Antibody design against a Yersinia fimbrial protein

The surface that the binder covers on this Yersinia fimbrial protein is made of several strands and neighboring loops, with a mixture of charged, polar and nonpolar side chains. The binder is an antibody Fv. All structures and binding effects described here are predicted by computation, and none has been measured.

Target sequence: MMIRGIKRYAGVSLLFLSMALPPEAGAATSDTATIEVTLINNQPTCSLGFNGSNAASLNYDLGVISDGRKTHAPFTVDITCQGNTPVKTALKAKNQNGSLVAGNDIMVLPIDGNAGSSGPLLWLENNGKSVMLTGNDTDAFCIQTGINNSCHLSPVTEVSTSDPRGQISATIRFDVVYPA

Starting antibody: VH: EVKLHQSGAELVNPGASVKISCKAPGYEIHSYYMEWVKQRPGHGLEWIGEINTYSGRTNYNEKFKDKATFTADTSSNTAYMQLSSLTSDDSAVYYCAKLREYYWGQGTTVTVSS VL: DIELTQSPSSMYASLGERVTITCKASQDLGQTLNWFQQKPGKSPKTLIYHASNLWDGVPSRFSGSGSGQDYSLIISSLEFEDMGIYYCLQLVETPQTFGGGTKLELK

Computed backbone of the complex, before any changes:
């Protein structure tokens, strides 16, 4: 399972009334952002999908992101296991292309493929809490026991006027964890 | 239940400043934002703004950007809101909150005498 | 800024009655809408998060529904302890905004 997000431009420049296509101008720049997410299942007794489908990836388009903090509509990672016996599952997530900051739950996003120093920021929330993006089993989240387990994840962006402008993308890999 | 502990009530003169503290438990590592909310009878609830306690970045409601200033001290897990140039309109109960973790402080009543 | 309009602003209801409170947003919230209750002199307490999810410890008589711009809080069978003021809250973007509140009183 793979989710792919593509970031777009957010922000305002001296050419703010122009809805310029990516990235060139300080024109009406928009930090349109998407999240590219990959699911890996090492235990083939369960099916994984996004938003109720069996897709191996999701391209989540965050649209135009403006200055400030914005919580975006959730997507789901769905875990359907064989049989009718409840299965205990969790998820772990790993940043693939950004920098992690203190706490290892926040990405500083690359702009036009180049590493940024302070923002824009992206993180994911499950049940109102940010998730760790380390890929470590000990940082797993969304622990559920059921026949059909579903984890709701809301992307959150934070953009300030001092952040670089351009095309932003994040790539995040999800794996299923089977806790004891 | 109350997970955030705010400083006590304040009775202050017009034109003064007040600084409200909000102490969080040392284990609230899942959300970096501390939110501030104003409540007055007849005016409902108003979001004043927030501080990202990791980055120090702030987002203010435009209505309050010249009224409130947020700071945080990560070593003591305490956030602060300073209200300046107080008028009678600033008399209210002020809450700190972690809205995404569903915690609220007990509230701090500020009364600006006439 | 996202405006939230609650209806009704106040109401009286009898024990056991089904109560519905609505919240209309000025734009699509993508279900990033919470409901909370506040009793006089007390801190707010969350009931529903993400439009329809029941918060831990909240009685099952509370439920939420809605999408887009239109959301509802439902109390299936009103109890005495449900008196108070109910608010919706959007967490979609800053500034975060609240509905005007719905005061619920028992007959």
């Amino acid at each position: 399972m793979m989710i792919r997000g593509i970031k777009r431009y957010a922000g305002v420049s001296l050419l703010f009334l122009s809805m310029a296509l990516p990235p060139e101008a300080g024109a009406a720049t928009s930090d349109t952002a998407t999240i590219e997410v990959t699911l890996i299942n090492n235990q083939p007794t369960c099916s994984l999908g996004f938003n109720g489908s069996n897709a191996a990836s999701l391209n989540y388009d965050l649209g135009v992101i403006s200055d400030g903090r914005k919580t975006h509509a959730p997507f789901t990672v769905d875990i359907t296991c064989q049989g009718n016996t409840p299965v205990k599952t969790a998820l772990k997530a790993k940043n693939q292309n950004g920098s992690l900051v203190a706490g290892n739950d926040i990405m500083v996003l690359p702009i036009d493929g180049n590493a940024g120093s302070s923002g824009p920021l992206l993180w994911l929330e499950n049940n109102g809490k940010s998730v760790m993006l380390t890929g470590n089993d000990t940082d797993a989240f969304c622990i559920q026991t059921g026949i059909n387990n579903s984890c709701h994840l809301s992307p959150v962006t934070e953009v300030s006027t001092s952040d670089p402008r351009g095309q932003i993308s994040a790539t995040i890999r999800f794996d299923v964890v089977y806790p004891a | 239940e109350v997970k955030l502990h705010q400083s006590g009530a304040e009775l202050v003169n017009p034109g003064a400043s007040v600084k409200i503290s909000c102490k969080a438990p040392g284990y609230e590592i899942h959300s970096y934002y501390m939110e501030w909310v104003k409540q007055r009878p007849g005016h409902g609830l108003e979001w004043i703004g927030e501080i990202n306690t990791y980055s120090g970045r702030t987002n203010y409601n435009e209505k309050f950007k010249d009224k409130a200033t947020f700071t945080a001290d990560t070593s003591s897990n305490t956030a602060y809101m300073q209200l300046s140039s107080l008028t009678s309109d600033d008399s209210a109960v002020y809450y700190c909150a972690k809205l995404r973790e569903y915690y609220w402080g007990q509230g701090t009543t500020v009364t600006v005498s006439s | 800024d996202i405006e939230l309009t609650q209806s009704p602003s106040s109401m009286y209801a009898s024990l056991g009655e089904r109560v519905t409170i609505t919240c209309k947003a000025s734009q699509d919230l993508g279900q990033t809408l919470n409901w909370f209750q506040q009793k006089p002199g007390k801190s707010p307490k969350t009931l529903i998060y993400h439009a329809s999810n029941l918060w831990d410890g909240v009685p099952s008589r509370f439920s939420g529904s809605g999408s887009g711009q239109d959301y509802s809080l439902i109390i299936s069978s009103l109890e005495f302890e449900d008196m108070g003021i109910y608010y919706c809250l959007q967490l979609v973007e800053t500034p975060q905004t609240f509905g005007g509140g719905t005061k619920l009183e028992l007959k």

The prefixes H: and L: mark heavy- and light-chain residues, and residues without a prefix belong to the target. Numbering runs sequentially along each chain and follows no antibody scheme. Each mutant is built from and compared with the reference, the best design so far, which is initially the starting antibody.

1. What does H:Tyr33 to Lys, in CDR-H1, do? Prediction: the mutant ranks worse. A long, positive side chain takes the place of an aromatic ring. Neither the starting antibody nor the mutant can be placed reliably on the target, so no contact can be blamed.

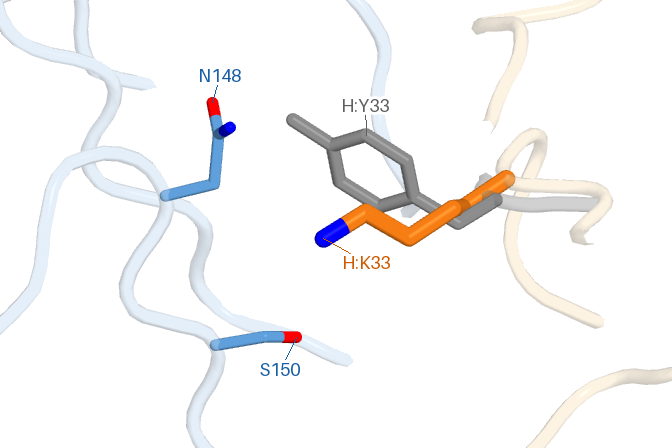
H:Tyr33 to Lys near Asn148 and Ser150, with the old binder laid onto the new pose; close-ups show the old side chain in gray, the new in orange and target residues in blue. Each close-up shows one of several predicted models, with close polar atoms joined by dashes; some don't hold up in repeat predictions, and the text doesn't count them.

2. How does the opposite charge, H:Tyr33 to Glu, fare? Prediction: the replacement is computed to be unfavorable. The pose is again uncertain, but with both charges ranking below tyrosine, the sign of the charge is probably not the issue.

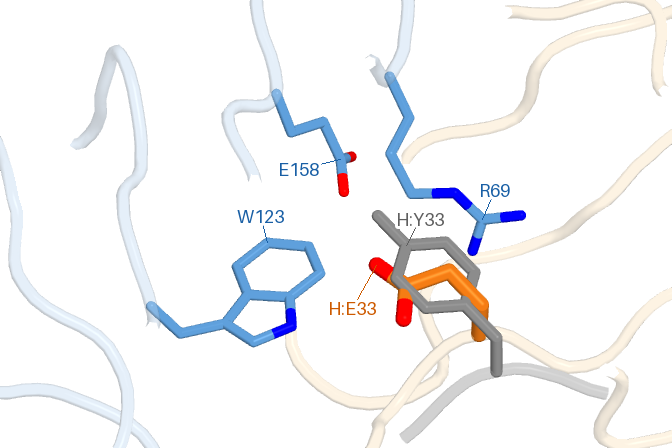
H:Tyr33 to Glu, shown with Arg69, Trp123 and Glu158.

3. What about the small, neutral replacement H:Tyr33 to Ser? Prediction: binding is reduced. There is still no dependable pose to inspect. Lys, Glu and Ser all lack the aromatic ring, which suggests that the ring matters, and H:Tyr33 stays.

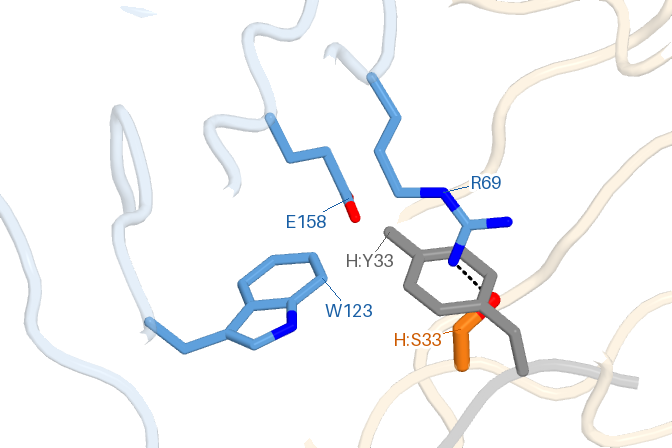
H:Tyr33 to Ser, shown with Arg69, Trp123 and Glu158.

4. What follows from H:His30 to Asn, also in CDR-H1? Prediction: the mutant ranks better and becomes the reference. The smaller, polar asparagine only grazes Ser130 and Met132. With no reliable earlier pose for comparison, such light contact does not explain the gain.

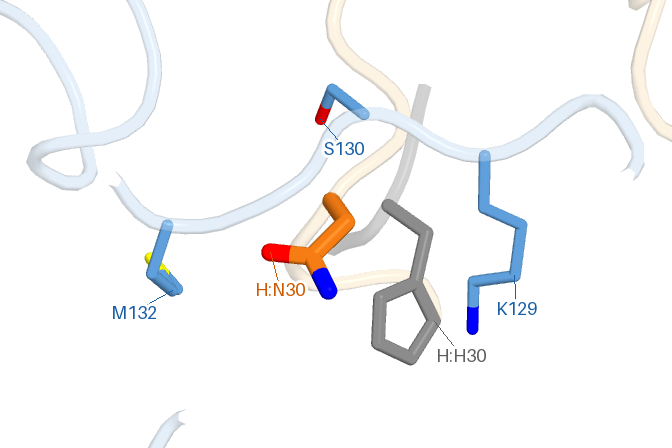
H:His30 to Asn, shown with Lys129, Ser130 and Met132.

5. What happens when H:Tyr32 to Asn, in CDR-H1, is paired with L:Val92 to Ala, in CDR-L3? Prediction: binding is improved, and both replacements are carried forward. The tyrosine lies against Ala102 and hydrogen-bonds to the Gly103 backbone, whereas asparagine has no lasting contact. L:Ala92 keeps valine's backbone-to-backbone hydrogen bond with Thr71. Elsewhere, H:Tyr33 leaves Trp123, and H:Arg100 and the L:Leu91 backbone lose hydrogen bonds to Thr71. These losses cannot account for a gain, and neither replacement can be credited alone.

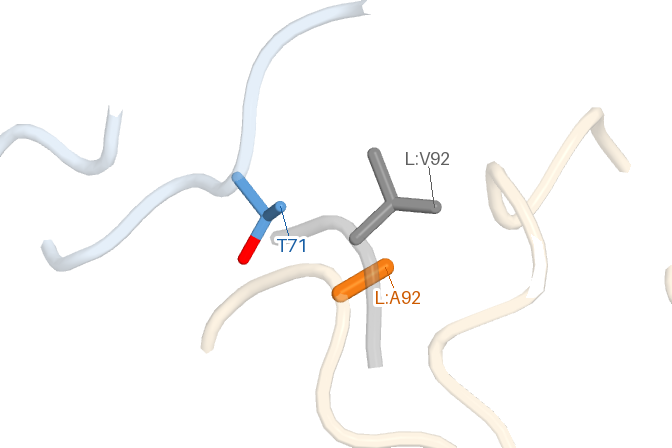
L:Val92 to Ala, shown with Thr71.

6. What is the effect of L:His50 to Gln, in CDR-L2? Prediction: this mutant ranks worse. Histidine rests on the loop residues Asn127 and Gly128, while the more flexible glutamine makes no steady contact. H:Tyr33 regains Trp123, apparently without making up the difference.

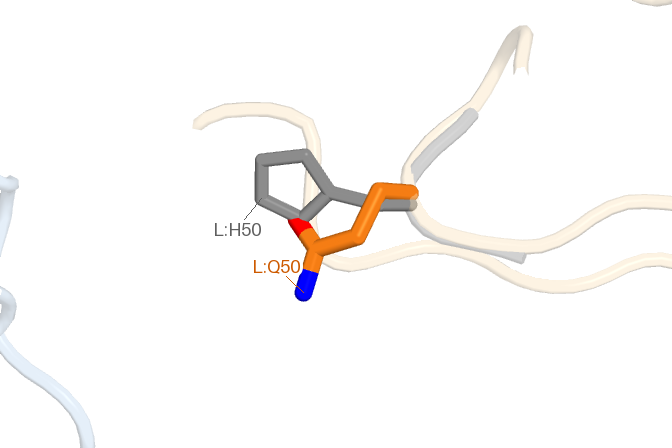
L:His50 to Gln, with the old binder laid onto the new pose and no target residue near enough to draw.

7. How does a nonpolar choice, L:His50 to Val, compare? Prediction: it is computed to be unfavorable, so histidine stays. Valine also loses Asn127 and Gly128, although H:Tyr33 returns to Trp123, and H:Arg100 and L:Leu91 recover their bonds to Thr71. Since a polar and a nonpolar substitute both fall short, the flat ring is probably what suits this loop, where glycine leaves the backbone exposed.

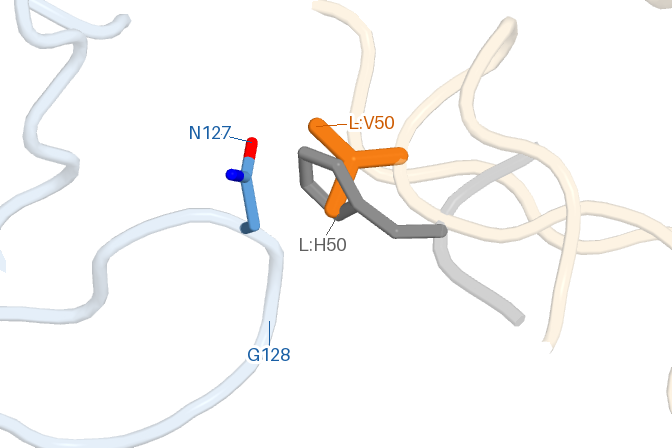
L:His50 to Val, shown with Asn127 and Gly128.

8. What does L:Gly30 to Tyr, in CDR-L1, change? Prediction: binding is greatly improved, making this the new reference. Glycine has no side chain and no steady contact, but tyrosine spreads across Thr71, His72, Ala73 and Pro74. The framework residue L:Tyr49 also settles against Lys129. The likely benefit is that a broad ring covers previously unused surface, including nonpolar alanine and proline.

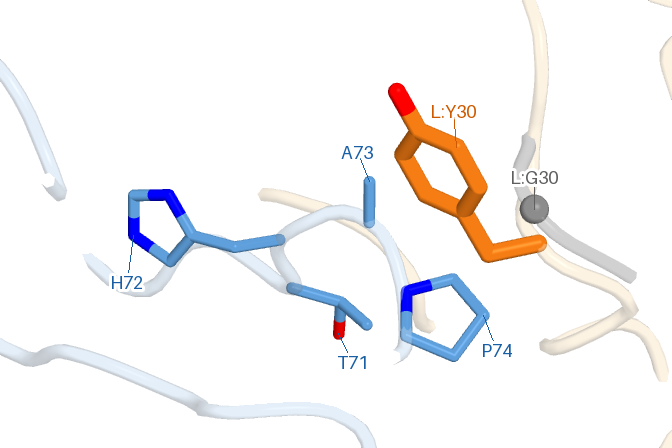
L:Gly30 to Tyr, shown with Thr71, His72, Ala73 and Pro74.

9. What comes of H:Met34 to Ile, in CDR-H1, together with L:Leu29 to Ile, in CDR-L1? Prediction: binding is essentially unchanged, and the pair is not kept. Neither position engages the target before or after. Both replacements preserve hydrophobic character and probably leave the loops much as they are.

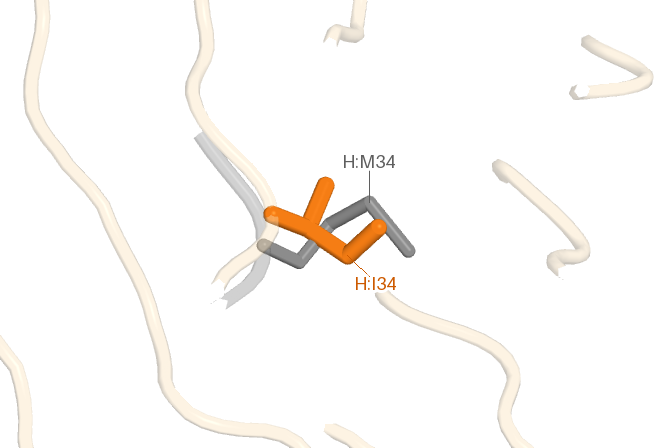
H:Met34 to Ile, with no target residue near enough to draw.

10. How does H:Tyr54 to Ile, in CDR-H2, rank? Prediction: about level with the reference, which keeps its tyrosine. Neither side chain holds a contact with the target in this comparison, so removing the ring seems to cost little.

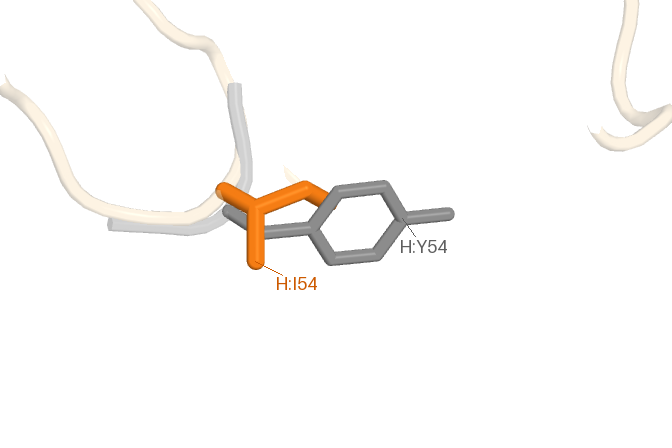
H:Tyr54 to Ile, with no target residue near enough to draw.

11. What happens with L:Ala92 to Gly? Prediction: the replacement is computed to be neutral, and alanine stays. Both residues hydrogen-bond to Thr71 through their backbone, which requires no side chain. Nearby, L:Thr32 takes up packing on Thr71 as L:Tyr30 gives it up.

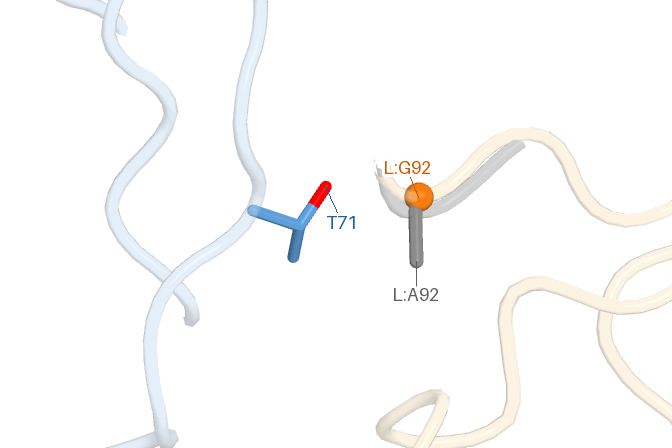
L:Ala92 to Gly, shown with Thr71.

12. What results from L:Tyr30 to Asp combined with L:Asn53 to Ser, in CDR-L2? Prediction: the mutant ranks far worse and is set aside. The short, charged aspartate touches only Ala73 of the stretch that tyrosine covers, and serine loses asparagine's hydrogen bond to Asn127. L:Tyr49 also leaves Lys129, and L:His50 leaves Gly128. New contacts from H:Asn30 to Ser130, H:Tyr54 to Val101 and H:Arg100 to Thr71 do not appear to compensate. Mutant 8 suggests that losing the ring matters, but the serine may share the blame.

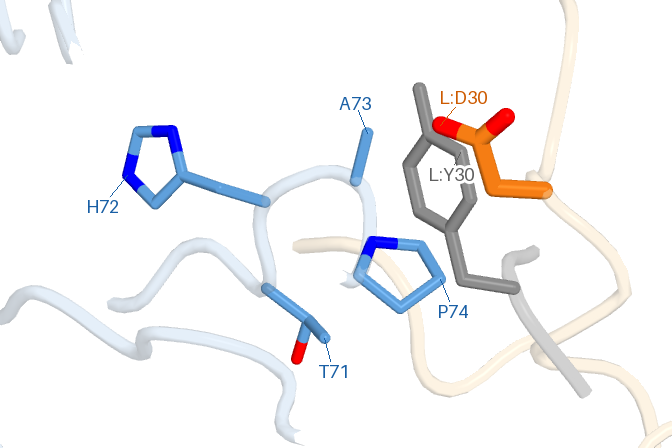
L:Tyr30 to Asp, shown with Thr71, His72, Ala73 and Pro74.

13. What is the outcome of H:Glu50 to Pro, in CDR-H2, with H:Tyr102 to His, in CDR-H3? Prediction: binding is reduced, and neither is adopted. Glutamate forms a salt bridge with Arg69, though it also lies near the like-charged Glu158. Proline contacts neither, and histidine loses tyrosine's faint touch on Gly128, while L:Asn53 gains a hydrogen bond to the Asn127 backbone. The missing salt bridge is a plausible cause, but proline may also strain the backbone, and the two replacements are not separated.

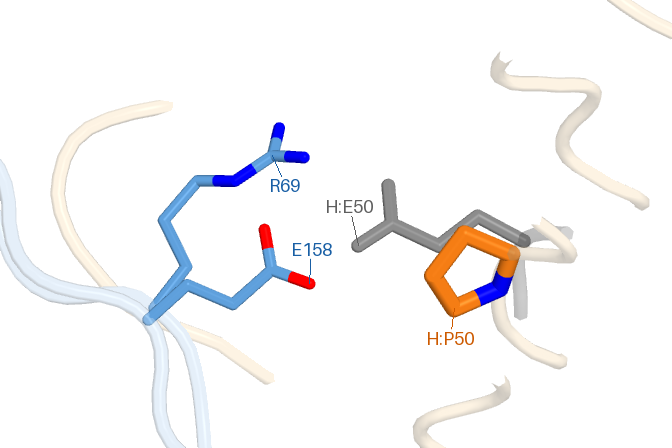
H:Glu50 to Pro, shown with Arg69 and Glu158.

14. What does H:Tyr102 to Phe do by itself? Prediction: the mutant ranks about the same, so tyrosine remains. Removing the hydroxyl ends the marginal contact with Gly128 at no evident cost. This hints that position H:50 drives the previous result, although phenylalanine is not a test of histidine.

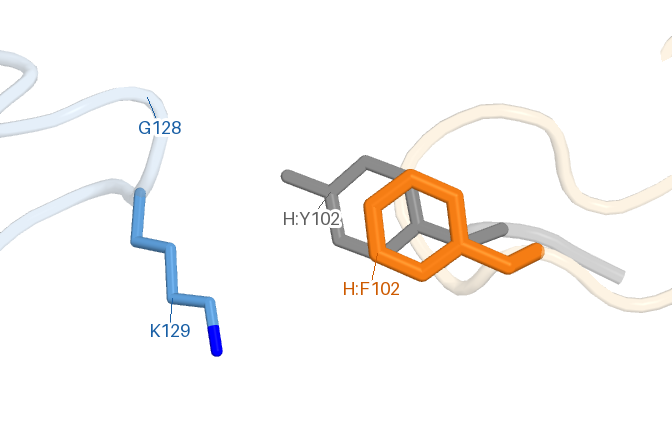
H:Tyr102 to Phe, shown with Gly128 and Lys129.

15. How does H:Asn52 to Leu, in CDR-H2, fare alongside L:Gln96 to Ser, in CDR-L3? Prediction: the pair is computed to be favorable and enters the reference. Asparagine has no steady contact, whereas leucine brushes the nonpolar Ile106 and Leu121. Glutamine only skims Arg69, but the shorter serine hydrogen-bonds to it. H:Tyr33 now packs against Arg69 and Trp123, the L:Leu91 backbone bonds to Arg69, and H:Glu50 is no longer close to Glu158. A better fit around the arginine may explain the gain, though the share of each replacement is unknown.

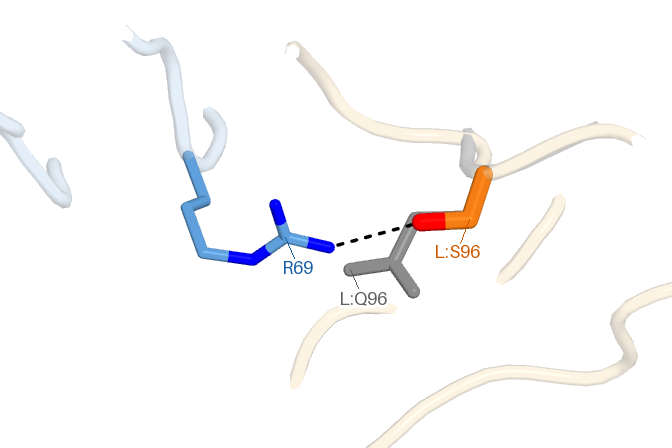
L:Gln96 to Ser, shown with Arg69.

16. What follows from L:Ala92 to Ser with L:Thr94 to Arg, both in CDR-L3? Prediction: binding is sharply reduced, and the reference stands. Serine preserves the backbone bonds to Thr71. Threonine packs on Arg69 and hydrogen-bonds to its backbone. The incoming arginine packs on Gly68 and Arg69, forms a salt bridge with Glu158 and bonds to the Val159 backbone, but it loses threonine's hydrogen bonds and puts a positive charge beside Arg69.

Elsewhere, H:Tyr33 leaves Trp123, L:Leu91 loses Arg69, and H:Glu50 is again near Glu158. H:Arg57 gains a hydrogen bond to Ser160, and H:Asn59 trades packing on Glu158 for a hydrogen bond. Disruption around Arg69 probably outweighs the new bonds, though L:Thr94 to Arg is not tested alone.

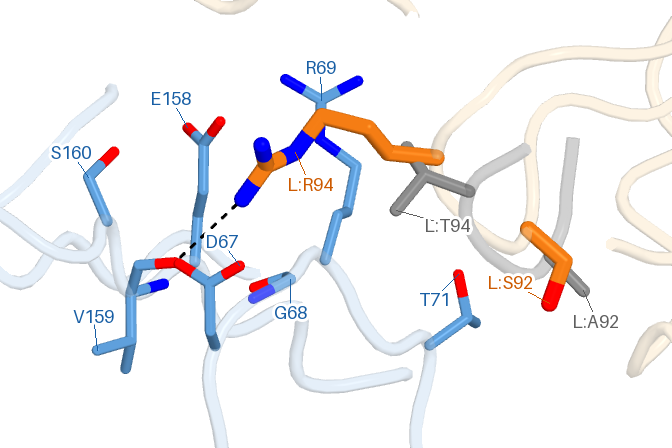
L:Thr94 to Arg and L:Ala92 to Ser, shown with a patch that includes Gly68, Arg69, Thr71, Glu158 and Val159.

The best design overall is mutant 15, which ranks far better than the start and has a confidently predicted interface. It carries H:His30 to Asn, H:Tyr32 to Asn, H:Asn52 to Leu, L:Gly30 to Tyr, L:Val92 to Ala and L:Gln96 to Ser.

Final antibody: VH: EVKLHQSGAELVNPGASVKISCKAPGYEINSNYMEWVKQRPGHGLEWIGEILTYSGRTNYNEKFKDKATFTADTSSNTAYMQLSSLTSDDSAVYYCAKLREYYWGQGTTVTVSS VL: DIELTQSPSSMYASLGERVTITCKASQDLYQTLNWFQQKPGKSPKTLIYHASNLWDGVPSRFSGSGSGQDYSLIISSLEFEDMGIYYCLQLAETPSTFGGGTKLELK

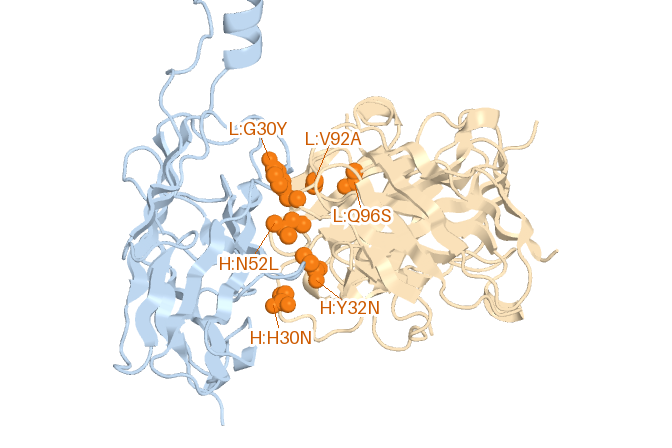
The final complex, with the target in pale blue, the binder in pale orange and side chains that differ from the start as orange spheres.

What does this target want from a binder? The predictions favor a close fit around Arg69: an acid at H:50 for the salt bridge, a small hydrogen-bonding residue at L:96, and threonine at L:94. They favor tyrosine at H:33, which in the final model packs on Arg69 and Trp123 and hydrogen-bonds to Glu158. Position L:92 holds Thr71 through its backbone and accepts alanine or glycine.

The clearest predicted gain from a single replacement comes from a broad aromatic ring at L:30, covering Thr71 to Pro74. The loop from Asn127 to Lys129 is met by the rings of L:His50 and L:Tyr49 and the amide of L:Asn53. The final model also has salt bridges from H:Arg57 to Glu158 and Asp163, and from H:Arg100 to Glu125, though neither arginine is varied here.

The predictions argue against giving up the rings at H:33 and L:50. On evidence from paired replacements, they also disfavor aspartate at L:30, proline at H:50 and arginine at L:94, where a new salt bridge comes with a like charge beside Arg69.